# Side-chain changes in a minibinder against a bacterial succinyl-transferase hexapeptide repeat

The site on this bacterial succinyl-transferase hexapeptide repeat posed a mixed chemical problem. A binder had to cover a nonpolar helical surface (F20, M34, M37, I38, F41) while accommodating the charges of R16, E33 and K51 and the hydroxyls of a loop carrying S48 and S50.

Target sequence: MTNKIIPRKYNLSRIRAKFFSCLARKMPFIPGEMRAMIHSFTGVKFESASKTFVGEDVYFDSVRPQLITVGKGSRITEGAKILTHFLDQNFPDCSHFYEGSVSIGKDVFIGINVVIASPVSIGDGAIVGANAVVTKDIPANEVWGGIPAKFISNRESPVPV

Starting design: SMKELIDAALSDMIRVAEGHLAEFQADEKNTSDKDLKAKYKMYIAFDKMMLRLFRRARRKVRQ

Here is the predicted structure of the unmutated complex.
Amino acid sequence: MTNKIIPRKYNLSRIRAKFFSCLARKMPFIPGEMRAMIHSFTGVKFESASKTFVGEDVYFDSVRPQLITVGKGSRITEGAKILTHFLDQNFPDCSHFYEGSVSIGKDVFIGINVVIASPVSIGDGAIVGANAVVTKDIPANEVWGGIPAKFISNRESPVPV
Amino acid sequence: SMKELIDAALSDMIRVAEGHLAEFQADEKNTSDKDLKAKYKMYIAFDKMMLRLFRRARRKVRQ
Repeated sequence: MTNKIIPRKYNLSRIRAKFFSCLARKMPFIPGEMRAMIHSFTGVKFESASKTFVGEDVYFDSVRPQLITVGKGSRITEGAKILTHFLDQNFPDCSHFYEGSVSIGKDVFIGINVVIASPVSIGDGAIVGANAVVTKDIPANEVWGGIPAKFISNRESPVPV
Repeated sequence: SMKELIDAALSDMIRVAEGHLAEFQADEKNTSDKDLKAKYKMYIAFDKMMLRLFRRARRKVRQ
């Protein structure tokens, strides 16, 4: 995980990401797979947009969207927030941030209003319960939930890994 | 330069959209479900519109 101090800047990459993020999050009457396609124009990496569901008002961090990968068959439901820059707690003020990757595997279910609050890898077939705050890697085919998210059970119908 | 940055962003989005188009066209061709075909045709139409816009913009930047 790479730690960096990231100053706020407006540049072309940020403008591109903000425009398509806003379009994908707020445009009514579009299917979740079309929403994934629009998010991909920000730089977020989808293995297969047409086979990925992204709900309304899902936020992918516009600072480094290319650090986010999403496997096909995954469903990221309404209101989820996936971050790539995080507060560096080693500083007494709240002015220092670091960045890191978020990897969401294949056939993952991300519940409503989940927050990915750390650089993590979420394994294939994992299920993250609604309103969870994910701070640690989640192994394949496990069900996690809560604040912070913790193991609940194994997925009843696991996907091949 | 600003022109080079804009060209690179447009080229990246064109590559993404071209990948989408190839995928959607294959999916539309490989399904017999009428509702699913209609859905893929909508994705294709939107993606073609985006490609047209990105390509037009890139041509203007390169002039």

The 63-residue binder met this site with two helices. Each step altered the best design so far, the incumbent, and was compared with it. All structures and outcomes were computed, and none was tested experimentally.

## 1. E23T/D27L

In the presence of E23T/D27L, predicted binding was diminished. On the binder's first helix, E23 had hydrogen-bonded to target S48 and S50, while D27 had bonded to S50 and formed a salt bridge with K51. Neither replacement kept a steady contact, and binder H20 lost its hydrogen bond to target S40. Removing both carboxylates probably loosened the hold on the polar loop.

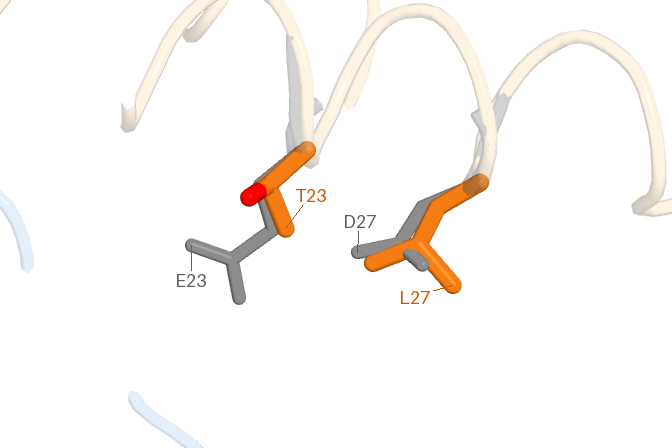
E23T/D27L, with the old binder laid onto the new pose, old side chains gray and new ones orange; no target residue (otherwise blue) is close enough to be drawn. Throughout, dashed lines are the polar contacts of just the one model drawn; the discussion ignores those that don't recur across predictions.

## 2. M13Y/Y40M

Variant M13Y/Y40M showed a large loss in predicted affinity and could not be placed reliably on the target. Binder M13 had packed against target R16, F20 and F41, whereas Y40, on the second helix, only grazed target S50. A rigid ring may have fitted worse than flexible methionine, but the two changes were not separated.

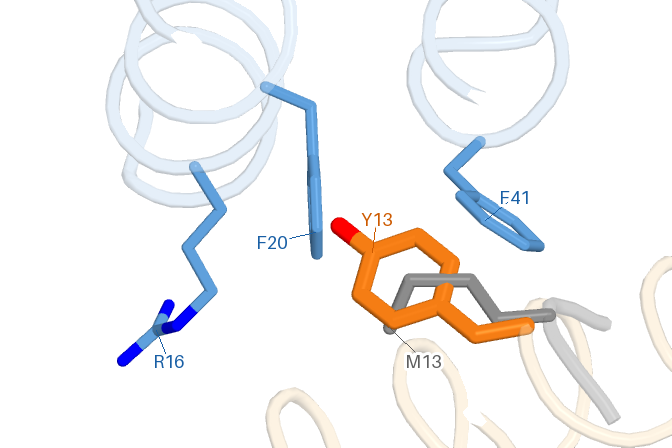
M13Y with target R16, F20 and F41.

## 3. D27R/M42A

When D27R/M42A was introduced, predicted affinity fell sharply, and no dependable binding mode remained. Arginine put a positive charge where the binder had paired with target K51, and alanine removed most of a side chain that had covered target P31 and M34. Either could have been responsible.

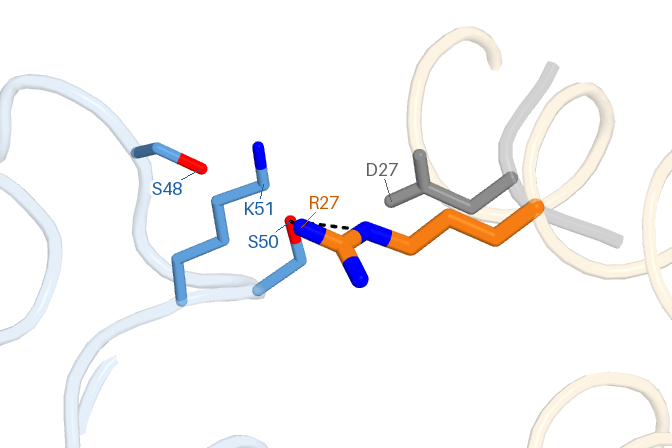
D27R with target S48, S50 and K51.

## 4. H20N/D27N

Against the incumbent, H20N/D27N was predicted to give a much poorer binder, of uncertain placement. Binder H20 had both packed on target M37 and F41 and hydrogen-bonded to S40. Asparagine offered less reach and packing surface there, and at binder position 27 it lacked the charge to pair with target K51.

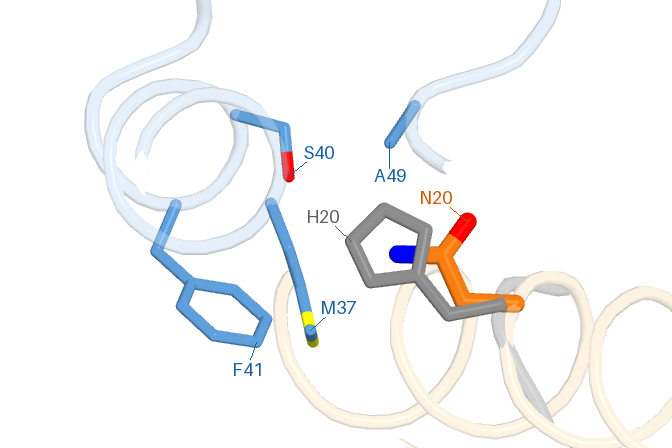
H20N, with the variant laid onto the earlier design's pose, beside target M37, S40, F41 and A49.

## 5. V16F

With V16F, modelled binding was greatly diminished, and the complex was no longer well defined. Binder V16 had rested against target S40 and F41. Phenylalanine preserved the nonpolar character, so its bulk was the likely problem.

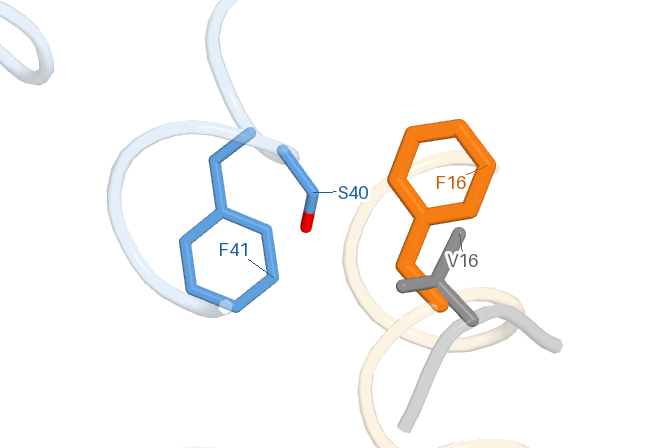
V16F with target S40 and F41.

## 6. M13R/F54L

Variant M13R/F54L registered a large loss in computed affinity, with no credible pose. Binder M13 and F54 had converged from different helices on target F20 and F41. The changes brought a charge to this aromatic patch and removed a ring from it.

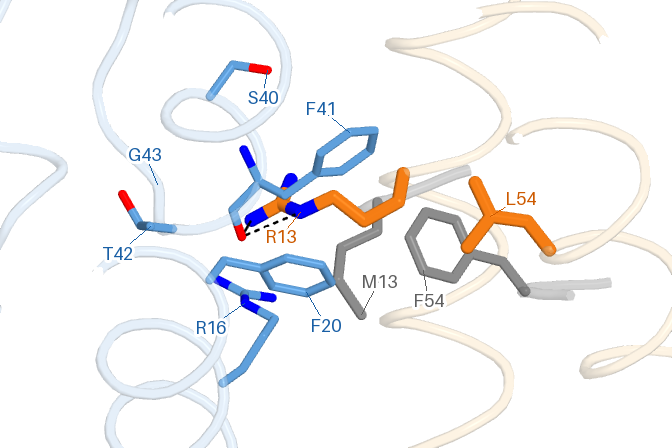
M13R/F54L with target residues including R16, F20, S40 and F41.

## 7. M13R

When M13R was introduced alone, predicted affinity again fell steeply and the placement was unreliable. F54L was therefore not needed for such a loss. Arginine probably suited neither the target's nonpolar F20 and F41 nor its like-charged R16, all of which methionine had contacted.

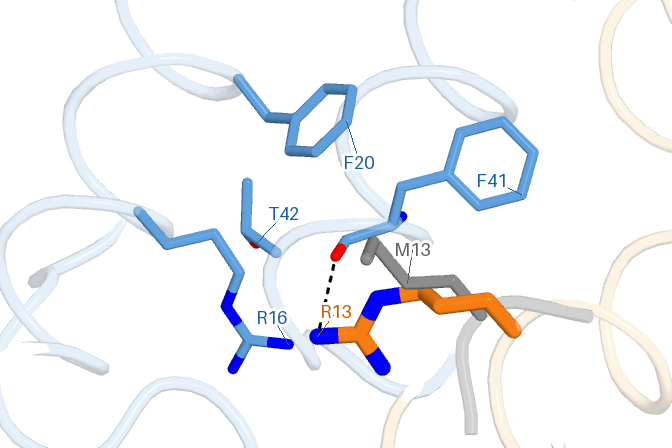
M13R with target R16, F20, F41 and T42.

## 8. A17Y/Y43F

Relative to the incumbent, A17Y/Y43F was predicted to bind far more poorly, without a trustworthy pose. Binder A17 had lain against target F41, while Y43 had packed on target P31, E33 and M34 and hydrogen-bonded to E33. One change added considerable bulk, and the other removed a hydroxyl.

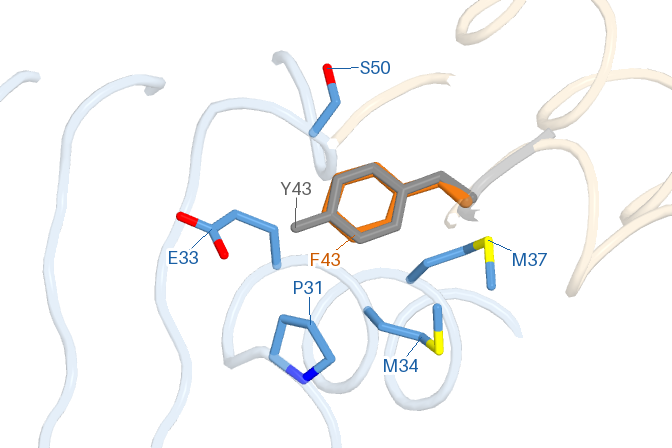
Y43F with target P31, E33, M34, M37 and S50.

## 9. Y43F

In the presence of Y43F alone, predicted binding was enhanced, and the variant became the incumbent. The ring still packed on target P31, E33 and M34. The hydrogen bond to E33 disappeared, but binder K39 formed a salt bridge with that residue, possibly a more favorable partnership. This result implicated A17Y in the preceding loss, presumably through crowding at target F41.

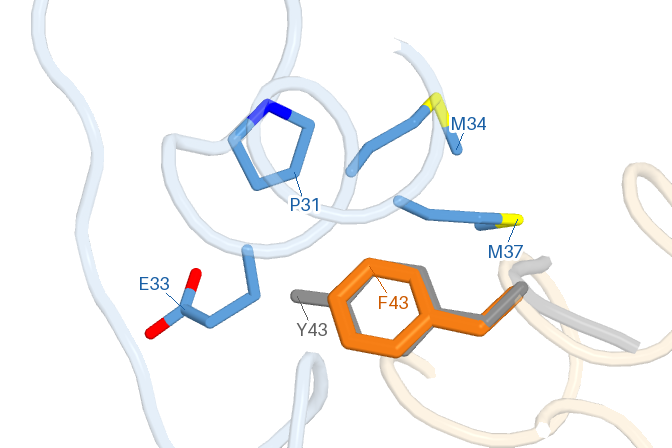
Y43F with target P31, E33, M34 and M37.

## 10. A9E

Variant A9E showed a gain in predicted affinity and was carried forward with Y43F. On the first helix, alanine had scarcely reached target L12 and R16. Glutamate formed a salt bridge with R16 and both packed against and hydrogen-bonded to target S13, suggesting that its length and charge engaged unused partners. Binder M2 and D12 also gained packing on target L12 and R16, respectively.

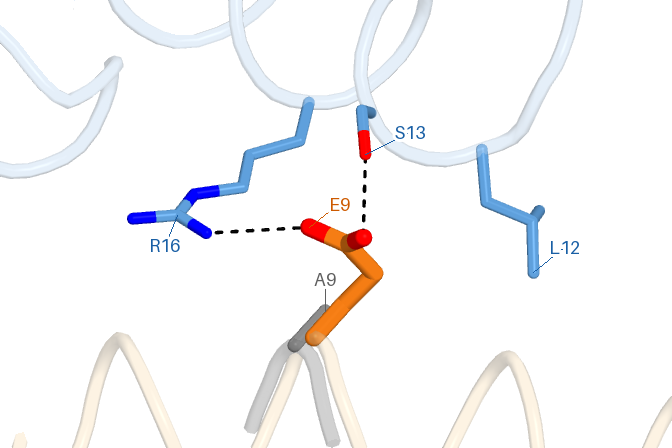
A9E with target L12, S13 and R16.

## 11. E23Y/D47E

When E23Y/D47E was introduced, computed affinity dropped sharply. Binder E23 had hydrogen-bonded to target S48, S50 and the backbone of A49. Tyrosine still packed on S48 but bonded to the backbone of target E47 instead. Binder position 47, previously in marginal contact, now packed on target M37, while M2 lost target L12. Either the rearranged loop bonds or a charge pressed against methionine could have been costly.

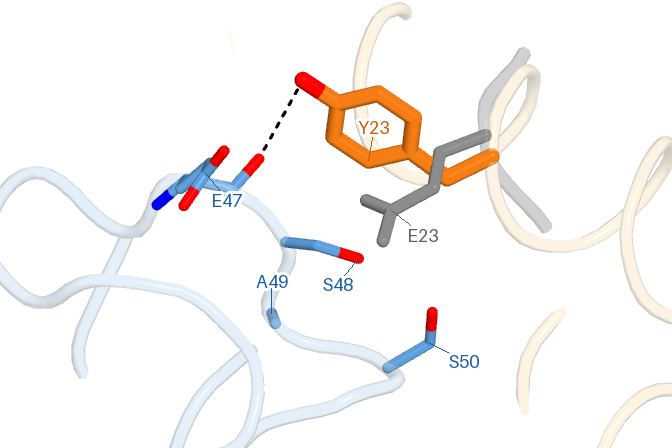
E23Y with target E47, S48, A49 and S50.

## 12. D27W/F54H

Against the incumbent, D27W/F54H was predicted to leave a much weaker binder. Tryptophan kept a hydrogen bond to target S50 but replaced the K51 salt bridge with packing. Binder F54 had covered target F20 and F41, whereas the more polar histidine only brushed F20. New packing by binder H20 and K39 evidently did not compensate.

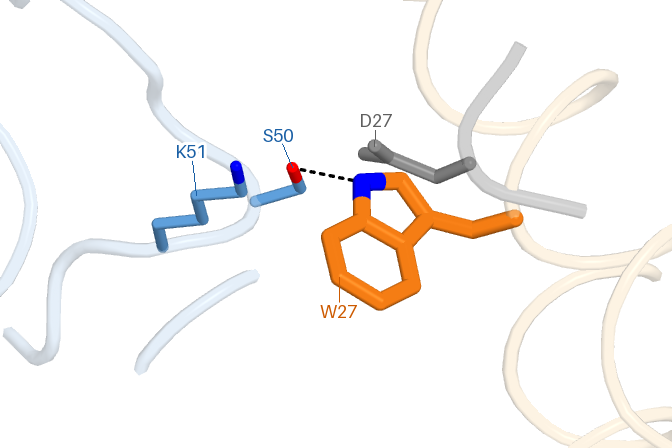
D27W with target S50 and K51.

## 13. A17L/D47K

With A17L/D47K, modelled binding was greatly diminished. Leucine still contacted target F41 and lysine packed on target M37, but binder M2, F24 and M42 lost packing on target L12, M37 and P31, respectively. Such scattered losses suggested that one or both larger side chains had shifted the binder.

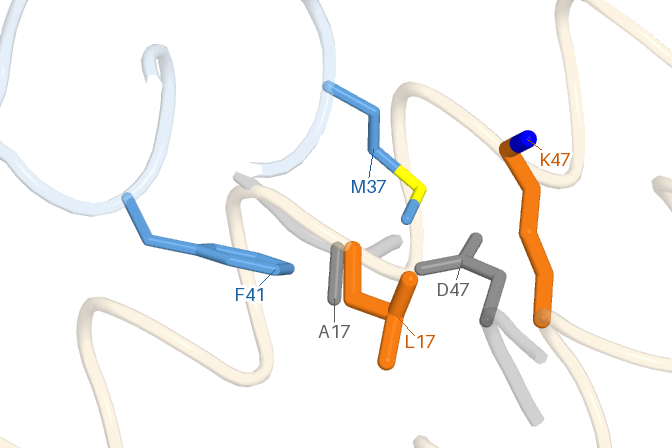
A17L/D47K with target M37 and F41.

## 14. L5E/F24N

Variant L5E/F24N produced a gain in predicted affinity and became the incumbent, retaining A9E/Y43F. Binder position 5 barely reached target L12 before or after. Binder F24 had packed on target M37, A49 and S50, whereas asparagine hydrogen-bonded to S50. Binder H20 gained packing on target F41, but E23 and D27 lost their bonds to S50, and E23 also lost that to A49. These mixed contacts did not clearly explain the gain, and neither change was tested alone.

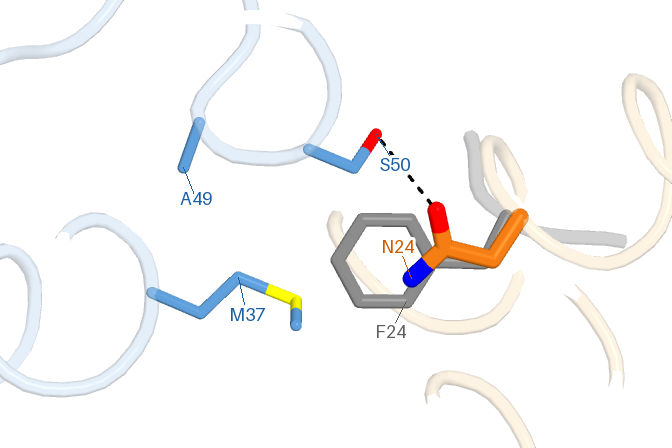
F24N with target M37, A49 and S50.

## 15. M42H

When M42H was introduced, predicted affinity held about level, and the incumbent was kept. Methionine on the second helix had packed on target P31 and M34, while histidine only skimmed M34. That packing seemed to contribute little in this design.

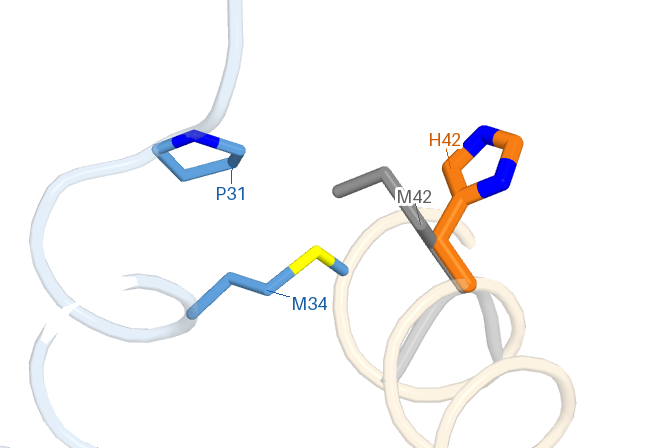
M42H with target P31 and M34.

## 16. E23D

Against the incumbent, E23D was predicted to leave binding essentially unchanged and was not adopted. The shorter aspartate kept the charge but gave up the hydrogen bond and most packing with target S48, which thus appeared dispensable at this stage.

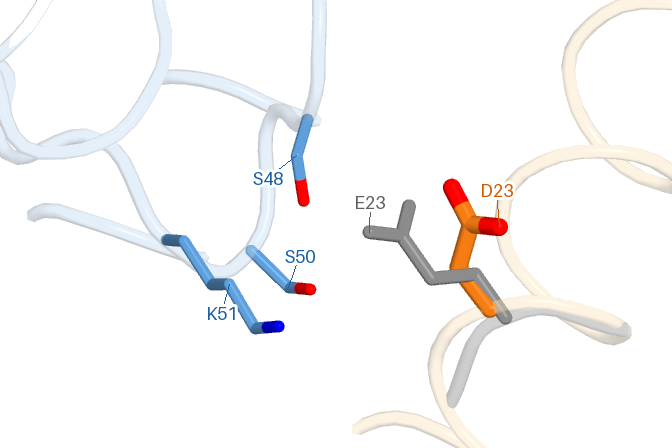
E23D with target S48, S50 and K51.

## 17. H20K/M42L

In the presence of H20K/M42L, computed binding was diminished. Lysine reproduced histidine's contacts with target M37, S40 and F41. Leucine kept target M34 but not P31, which binder F43 also lost, while M50 gained target F20. Given the tolerance of M42H, a charge beside nonpolar residues was a plausible cause, although H20K was not isolated.

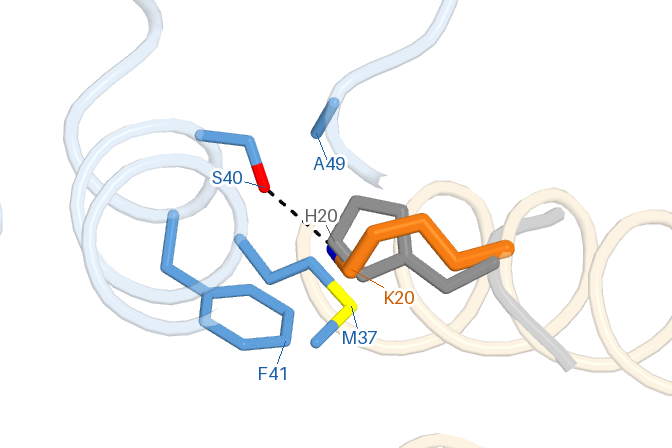
H20K with target M37, S40, F41 and A49.

## 18. M2I

Variant M2I showed no appreciable change in predicted affinity, and the incumbent stood. Near the binder's N-terminus, both residues packed on target L12, consistent with an edge contact that accepted either nonpolar shape.

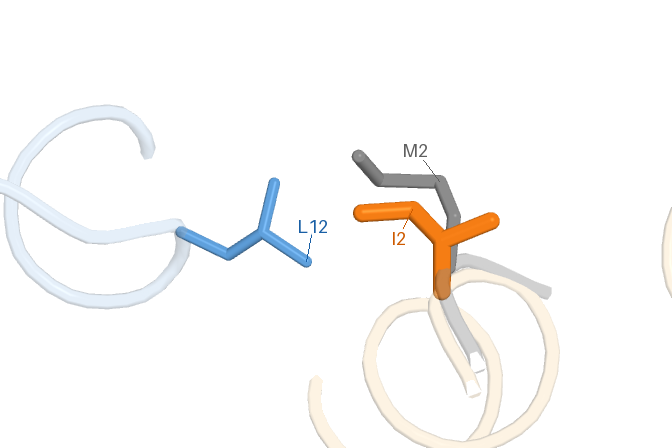
M2I with target L12.

## The final design and what the target wants

The best design was L5E/A9E/F24N/Y43F, from step 14. It was predicted to bind far better than the starting design, with a confidently modelled interface.

Final sequence: SMKEEIDAELSDMIRVAEGHLAENQADEKNTSDKDLKAKYKMFIAFDKMMLRLFRRARRKVRQ

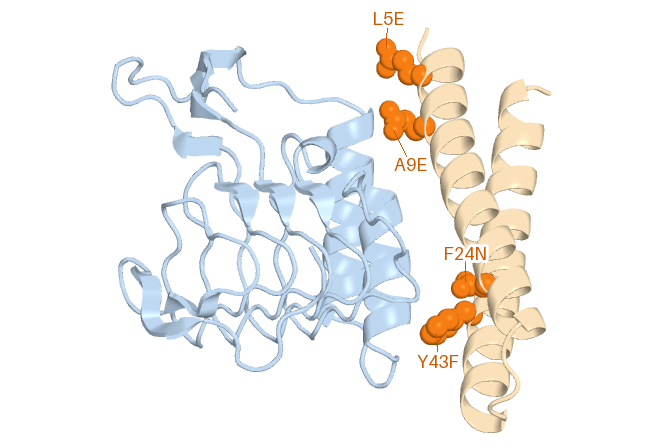
The whole final complex, with the target pale blue, the binder pale orange and side chains that differ from the start as orange spheres.

The predictions favored a closely fitted nonpolar core. Binder M13, V16, A17, M50 and F54 surrounded target F41, with M13 and F54 also covering F20. Binder H20 combined packing with a hydrogen bond to target S40. Binder F43, better without a hydroxyl, joined F46 over target M34 and M37.

Around this core, the predictions favored complementary polar groups: binder E9 and D12 at target R16, K39 at target E33, and D27 at target K51. Binder N24 bonded to target S50, although its benefit was seen only together with L5E. Binder positions 2, 23 and 42 each tolerated a substitution.

The clearest changes to avoid were arginine at binder position 13 and aromatic bulk at 16 and, by inference, 17. Every variant that replaced binder H20, D27, D47 or F54 also had lower predicted affinity, but each carried a second change, so the case for preserving those residues was less certain.